# Side-chain changes in a minibinder against an Endozoicomonas DUF5329 protein

This site on a DUF5329 domain-containing protein from Endozoicomonas mixes basic side chains, hydrogen-bonding groups and nonpolar patches across helix, strand and loop. A binder has to cover the nonpolar parts while supplying partners for the polar groups it takes out of water. Nothing here has been tested at the bench: all structures and effects on binding are predictions.

Target sequence: MKIFSLTFLLLINISVLNNAYAETPSSEIDHLIAYVARSNCDFIRNGSSHPSSEAVEHMQNKYKYFRKKIKTAEQFIEMSASKSTLSGKPYWIKCPDRKEVPSQAWLLEELSRYRQNK

Starting binder sequence: ENESEEAMRRAMIREAEEILAELRVERKAVEEAIKENEENGKDEEIQRALESILDAILYSMKVTSDLIDELKNQ

Predicted complex (target, then binder):
């Protein structure tokens, strides 16, 4: 049995484990933005309804501002997609044939689904 | 960095415009309620309450409009 083969396999395993744990918050955030963009839902801010393209633009503007503070997808949701910076009012999402739900809850549910299916 | 501050300024302008639009709807509803009270045996206590609410709405609209102007002139 070759000792070098066991050492090589151990080093490979460490690298694979690091890659398995290295799922980037950027990948998760990109998924959430794409999820909003593909939705057929209305996005409600301060009583005004917006299509998904406008919601994506708005979230991306806030994300650019908070970029240095946002380290996780949960922070992205909280700081860029959950509530008005000016009024403090929660953002809402209205999908066809469904009740309005808070934007934060809707995105957290998708984040959980994304993580479970990887 | 200036792109980050500009992005937030754009987001704030859009939200302030949404707030102002909501205030316009509320103003119209309160103005209609005032007219209805005046036409239906005017209750003075209701009238004073509605006019106070209208004054608060008008002040909020002024403040919001001034903020929009300030943000657009940065």
């Amino acid at each position: 049995m070759k000792i070098f083969s066991l050492t090589f396999l151990l080093l490979i395993n460490i690298s694979v484990l690091n890659n398995a744990y290295a799922e980037t918050p950027s990948s998760e955030i990109d998924h959430l933005i794409a999820y909003v963009a593909r939705s057929n839902c209305d996005f409600i801010r301060n009583g005004s309804s917006h299509p998904s393209s406008e919601a994506v633009e708005h979230m991306q503007n806030k994300y650019k501002y908070f970029r240095k503070k946002i380290k996780t997808a949960e922070q992205f949701i909280e700081m860029s997609a959950s509530k008005s910076t000016l009024s403090g009012k929660p953002y809402w999402i209205k999908c066809p044939d469904r009740k309005e739900v808070p934007s934060q809850a809707w995105l957290l549910e998708e984040l959980s689904r994304y993580r479970q299916n990887k | 960095e200036n792109e980050s501050e500009e992005a937030m300024r754009r987001a704030m302008i859009r939200e302030a415009e949404e707030i102002l639009a909501e205030l316009r709807v509320e103003r119209k509803a309160v103005e209609e309620a005032i007219k209805e009270n005046e036409e239906n045996g005017k209750d003075e206590e209701i009238q004073r309450a509605l006019e106070s609410i209208l004054d608060a709405i008008l002040y909020s609209m002024k403040v919001t409009s001034d903020l929009i102007d300030e943000l657009k002139n940065q």

The 74-residue minibinder meets the target mainly through its first helix. Each variant is compared with the parent, the best design so far. Mutated residues are always the binder's.

## Met8→Tyr and Glu18→Tyr

Met8 rests against the target's Tyr65, Phe66 and Thr85. Glu18 lies along the target's Arg45, Ser48 and His50, with a salt bridge to Arg45 and hydrogen bonds to Asn46 and His50. The double tyrosine variant is expected to be a much weaker binder, and the parent stays. No reliable binding mode emerges. Either ring could crowd its site, and the lost charge may also matter.

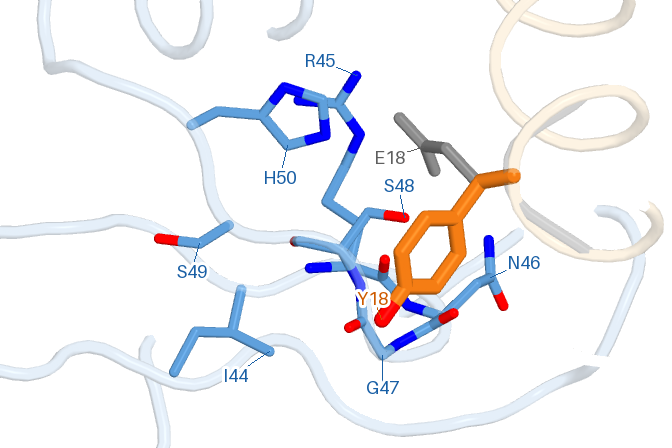
Glu18→Tyr overlaid on the parent's pose near target Arg45, Asn46, Ser48 and His50, with the old side chain gray, the new one orange and target residues blue. The close-ups each come from a single predicted structure, whose polar contacts are dashed; the text counts only contacts that most of the models share.

## Ala7→Lys

Ala7 sits against Asn61 and Lys64 on a target helix. Lysine here is computed to be strongly unfavorable and is dropped. The binder's placement becomes uncertain, plausibly because a long, positive side chain replaces a methyl group right beside a target lysine.

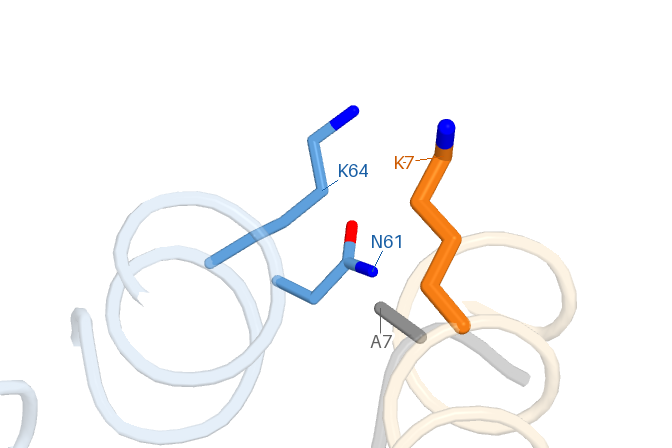
Ala7→Lys beside target Asn61 and Lys64.

## Arg10→Glu and Glu15→Lys

Arg10 hydrogen-bonds to the target's Asn61, close to the like charge of Lys64. Glu15 hydrogen-bonds to the target's Asn46, His58, Ser84 and Tyr91. Reversing both charges is expected to give a far weaker binder, so neither is kept. The complex cannot be modelled with confidence. Lysine cannot accept hydrogen bonds as a carboxylate does, which makes position 15 a suspect, though the two effects are not separated.

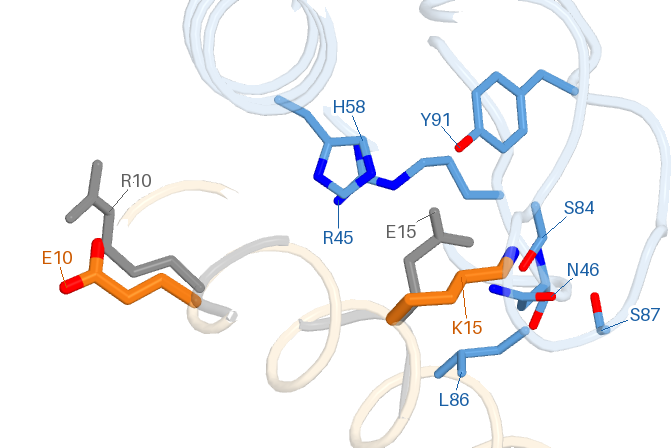
Glu15→Lys, made with Arg10→Glu, overlaid on the parent's pose near target Asn46, His58, Ser84 and Tyr91.

## Arg14→Ile and Glu15→Leu

Arg14 forms a salt bridge with the target's Glu57, next to the hydrogen-bond network of the binder's Glu15. The pair is computed to be highly unfavorable and is set aside. No dependable pose remains, perhaps because two hydrocarbon side chains leave the target's polar groups without partners.

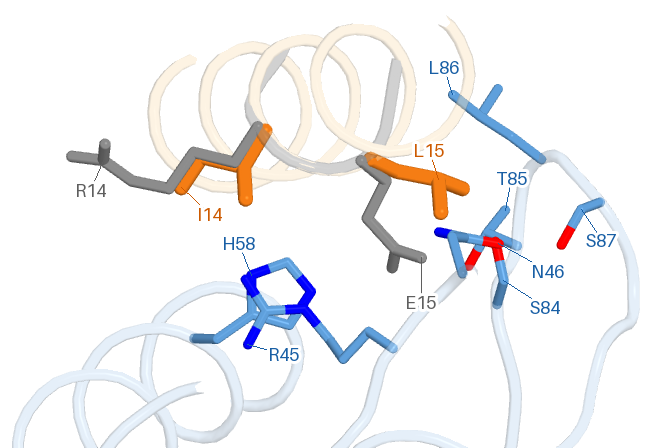
Glu15→Leu, made with Arg14→Ile, overlaid on the parent's pose near target Asn46, His58 and Ser84.

## Ala7→Ile

The methyl group of Ala7 touches the target's Asn61 and Lys64. With isoleucine, the design is expected to be a much weaker binder, and alanine stays. Its position on the target is again unresolved. Since an uncharged replacement also does poorly, size is a likelier common cause than charge.

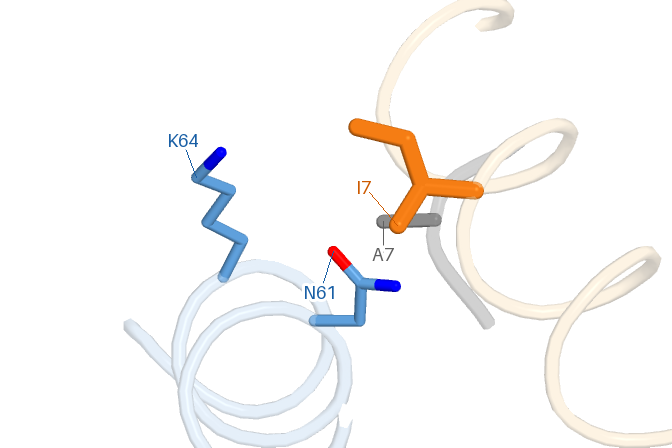
Ala7→Ile beside target Asn61 and Lys64.

## Met8→Arg

Met8 covers the patch formed by the target's Tyr65, Phe66 and Thr85. Arginine is computed to be very unfavorable and is not retained. The model finds no convincing arrangement. A positive charge probably suits this largely nonpolar patch poorly, especially with target lysines nearby.

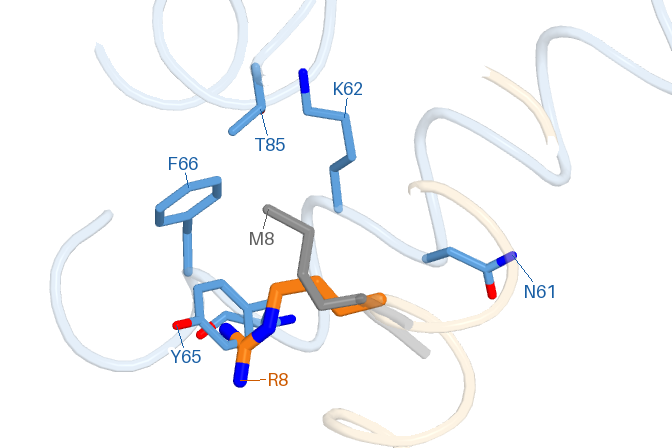
Met8→Arg overlaid on the parent's pose near target Lys62, Tyr65, Phe66 and Thr85.

## Ala11→Ser

Ala11 only grazes the target's His58, Asn61 and Lys62. The serine variant is expected to be a far weaker binder, leaving the parent in place. There is no trustworthy pose, and such light contacts do not explain so large an effect. An unpartnered hydroxyl, or serine's lower helix propensity, may contribute.

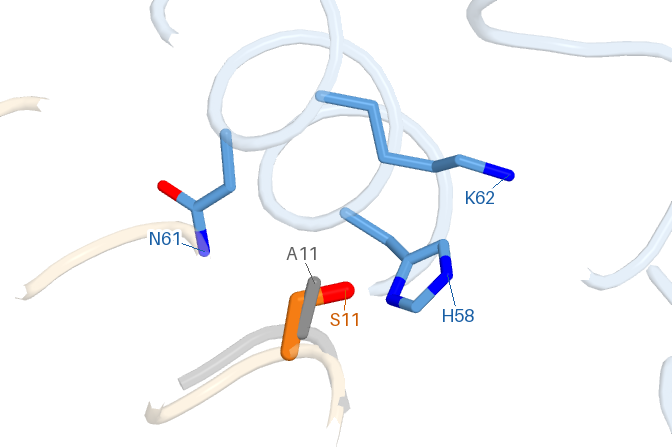
Ala11→Ser near target His58, Asn61 and Lys62.

## Glu1→Lys

Glu1, in the binder's terminal loop, forms a salt bridge with the target's Lys68. The mutation is computed to be about neutral and is not carried forward. Lys1 has no persistent contact with the target, suggesting that the original ion pair contributes little.

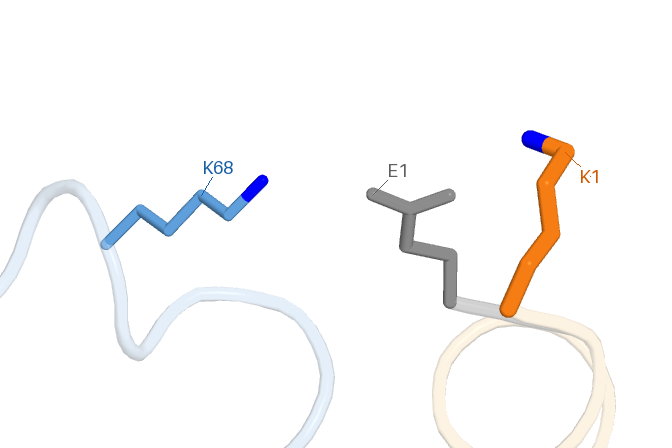
Glu1→Lys near target Lys68.

## Arg14→Glu

Arg14 pairs with the target's Glu57. With this charge reversed, the variant is expected to be a stronger binder, and it becomes the parent. Glu14 forms a salt bridge with the target's Arg45 and a hydrogen bond with His58. The binder's Glu15 also shifts, giving up its hydrogen bond to target Asn46 and its close packing with Tyr91, while gaining contact with Thr85 and hydrogen bonds to the Thr85 and Leu86 backbone. An acid appears to suit this basic neighborhood and may help seat Glu15 against the loop.

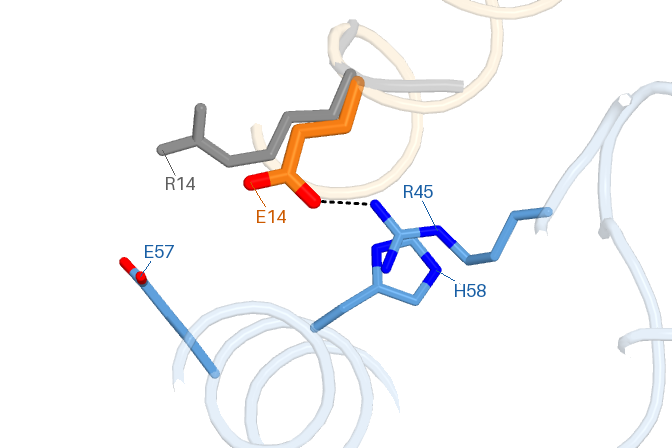
Arg14→Glu among target Arg45, Glu57 and His58.

## Glu15→Leu

In the new parent, Glu15 hydrogen-bonds to the target's His58, Ser84 and Tyr91 and to the backbone of Thr85 and Leu86, and forms a salt bridge with Lys62. Leucine alone is computed to be severely unfavorable and is discarded. The binder has no well-defined placement. Leucine offers similar bulk but no polar side-chain interactions, so this pocket probably depends on the carboxylate.

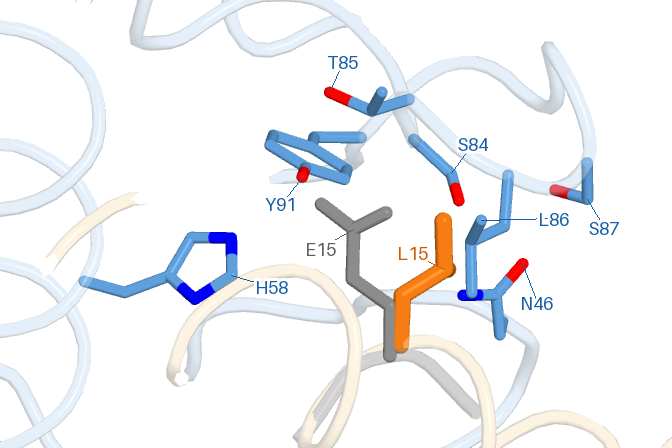
Glu15→Leu overlaid on the parent's pose near target His58, Ser84, Thr85, Leu86 and Tyr91.

## Glu5→Met and Glu18→His

Glu5 brushes the target's Tyr65, while Glu18 bonds with the target's Arg45, Asn46 and His50. A much weaker binder is expected from this combination, and the parent is unchanged. The predicted docking is unreliable. Histidine cannot replace the salt bridge to Arg45, although Met5 may share responsibility.

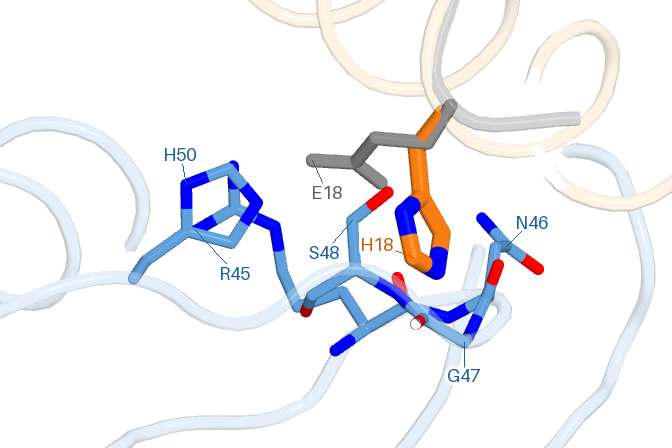
Glu18→His overlaid on the parent's pose near target Arg45, Asn46, Ser48 and His50.

## Ala7→Thr

Ala7 still lies against the target's Asn61 and Lys64. Threonine is computed to be strongly unfavorable and is rejected. Thr7 touches Asn61 and hydrogen-bonds to its backbone, but no longer rests against Lys64, and the binder's Arg10 is no longer near that lysine either. As with lysine and isoleucine, extra bulk may disturb the close approach of the helices, at a cost the new hydrogen bond does not repay.

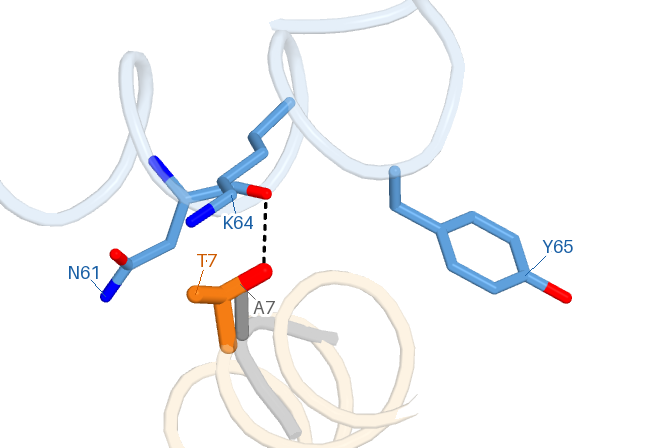
Ala7→Thr near target Asn61, Lys64 and Tyr65.

## Glu1→Met and Ala11→Val

Glu1 has no lasting target contact in this parent, and Ala11 lightly touches the target's His58, Asn61 and Lys62. This variant is expected to be a stronger binder, and both mutations enter the parent. Val11 fits snugly against all three target residues, Met1 makes no stable contact, and the binder's Arg10 is no longer close to target Lys64. Filling a small gap with nonpolar carbon is a plausible explanation that also fits the serine result, but valine is not tested alone.

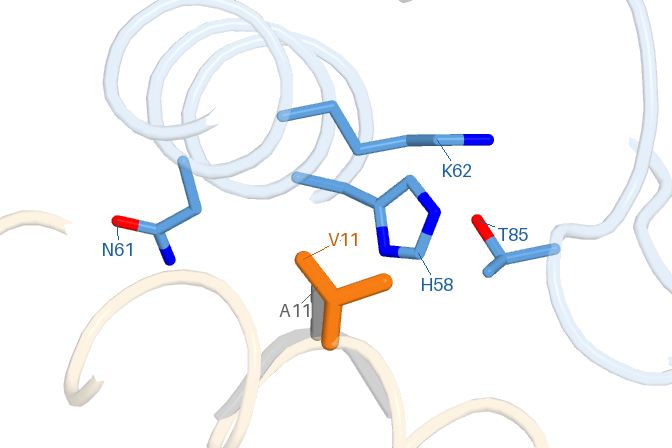
Ala11→Val near target His58, Asn61, Lys62 and Thr85.

## Ile19→Phe

Ile19 nestles against Asn46 and Leu86, in two target loops. Phenylalanine is computed to be unfavorable, so isoleucine stays. The ring only skims those residues. The binder's Met12 gains contact with target Thr85, but Glu15 loses its salt bridge to target Lys62. A flat ring seems to fit here less well than a compact, branched chain.

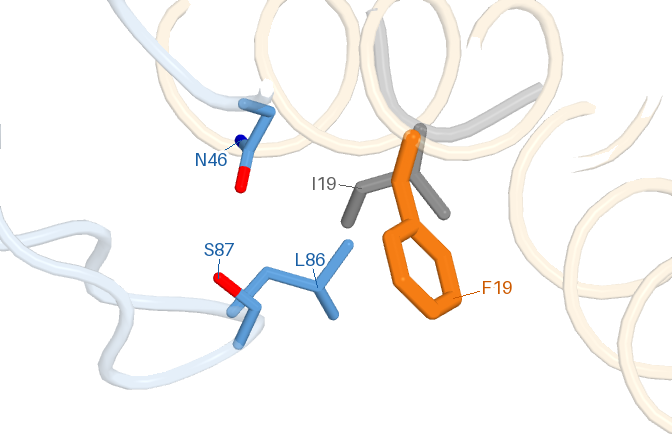
Ile19→Phe near target Asn46, Leu86 and Ser87.

## Glu18→Gln and Leu67→Arg

Glu18 holds its salt bridge to the target's Arg45, and Leu67, on the binder's second helix, contacts the target's Leu86. The result is expected to be a far weaker binder and is not pursued. No credible binding geometry is found. Glutamine keeps glutamate's shape but loses its charge, while arginine puts a charge against a leucine, so either could be responsible.

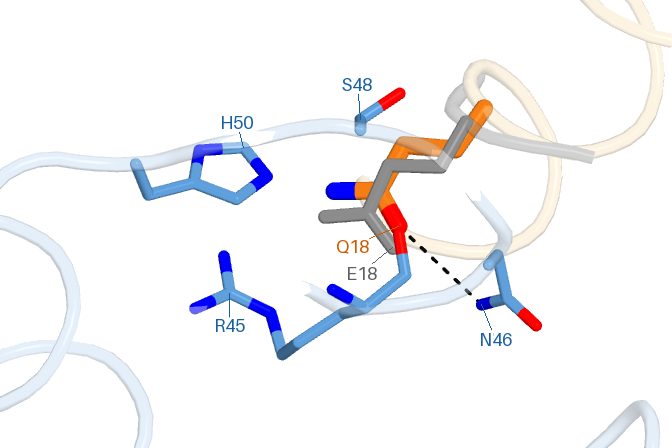
Glu18→Gln near target Arg45, Asn46, Ser48 and His50.

## Met8→Lys and Glu14→Gln

Met8 now contacts the target's Tyr65 and Phe66, and Glu14 engages the target's Arg45 and His58. Together the mutations are computed to be unfavorable, and the parent stands. Lys8 keeps Tyr65 but loses Phe66. Gln14 keeps the His58 hydrogen bond but loses the salt bridge. Both losses probably count, and a new hydrogen bond from the binder's Ser4 to the target's Tyr65 backbone does not offset them.

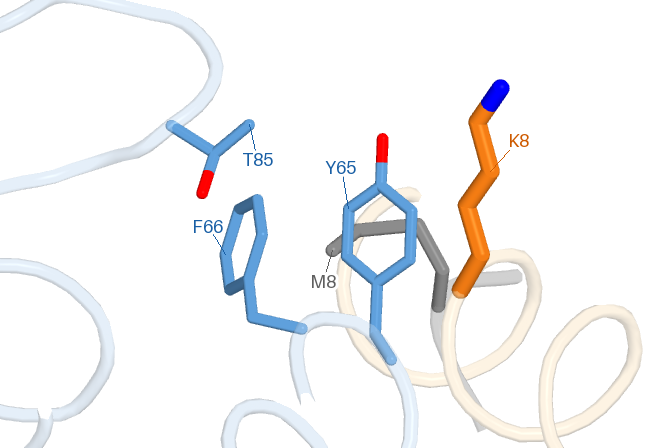
Met8→Lys near target Tyr65, Phe66 and Thr85.

## Ile19→Gln and Glu22→Asp

Ile19 sits against the target's Asn46 and Leu86, and Glu22 forms a salt bridge with the target's Lys89. This variant is expected to be a weaker binder and is left behind. Asp22 preserves the salt bridge, whereas Gln19 makes only glancing contact with target Asn46, Leu86 and Ser87. Looser packing at position 19 is the more apparent cause, though it is not isolated.

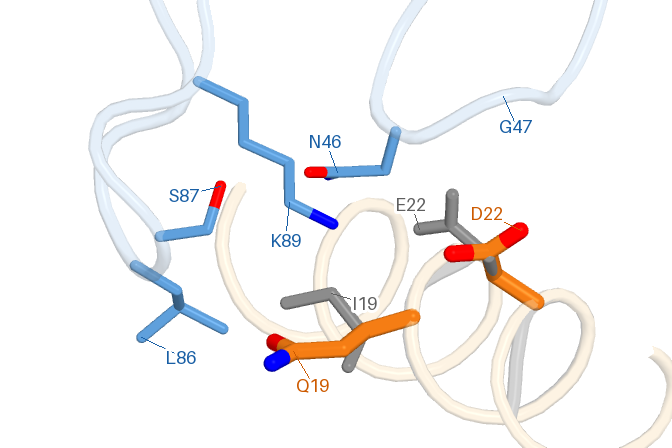
Ile19→Gln and Glu22→Asp near target Asn46, Leu86, Ser87 and Lys89.

## Glu18→Asp and Ile19→Leu

Glu18 bonds with the target's Arg45, Asn46 and His50, while Ile19 touches the target's Asn46 and Leu86. These conservative mutations are computed to be unfavorable and are not adopted. Asp18 retains the Arg45 salt bridge and His50 hydrogen bond but loses the hydrogen bond to Asn46. Leu19 keeps both contacts and adds target Ser87. The binder's Glu15 gains a backbone hydrogen bond with Asn46, but Glu14 loses its salt bridge to Arg45. The shorter acid or the altered branching may shift the whole polar network.

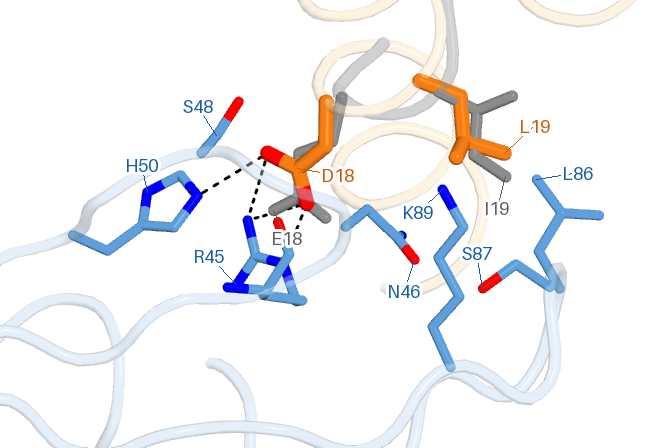
Glu18→Asp and Ile19→Leu near target Arg45, Asn46, His50 and Leu86.

## The resulting design

The best design carries Glu1→Met, Ala11→Val and Arg14→Glu. It is expected to be a much stronger binder than the starting design, and its interface is predicted with confidence.

Final binder sequence: MNESEEAMRRVMIEEAEEILAELRVERKAVEEAIKENEENGKDEEIQRALESILDAILYSMKVTSDLIDELKNQ

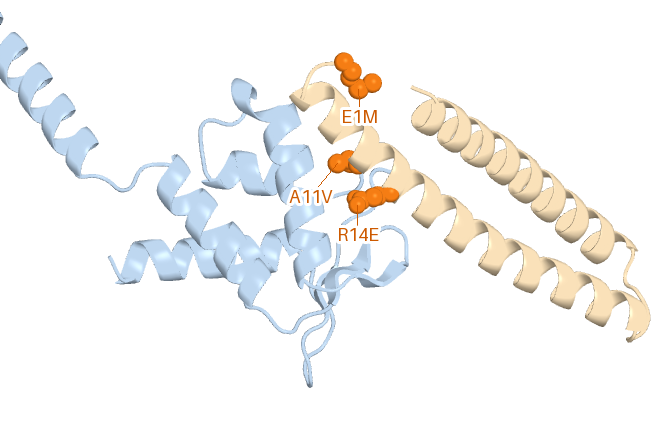
The final complex, with the target pale blue, the binder pale orange and side chains that differ from the start as orange spheres.

## What this target wants

The predictions favor a row of acids on the binder's first helix. Glu15 is central, engaging the target's His58, Lys62, Tyr91 and the Ser84 to Leu86 loop. Glu14 and Glu18 both pair with target Arg45, and Glu22 reaches target Lys89. Every variant that replaces Glu18 is expected to be a weaker binder, though each also carries another mutation.

Around these acids, the predictions favor nonpolar side chains of closely matched size. These are alanine at 7 against the target helix, probably valine at 11, methionine at 8 against target Tyr65 and Phe66, and isoleucine at 19. The binder's Met12 and Leu67 join Ile19 around target Leu86. Position 1 appears tolerant.

The modelled results argue against larger side chains at 7, positive charge at 8, serine at 11, an aromatic ring at 19 and loss of the carboxylate at 15.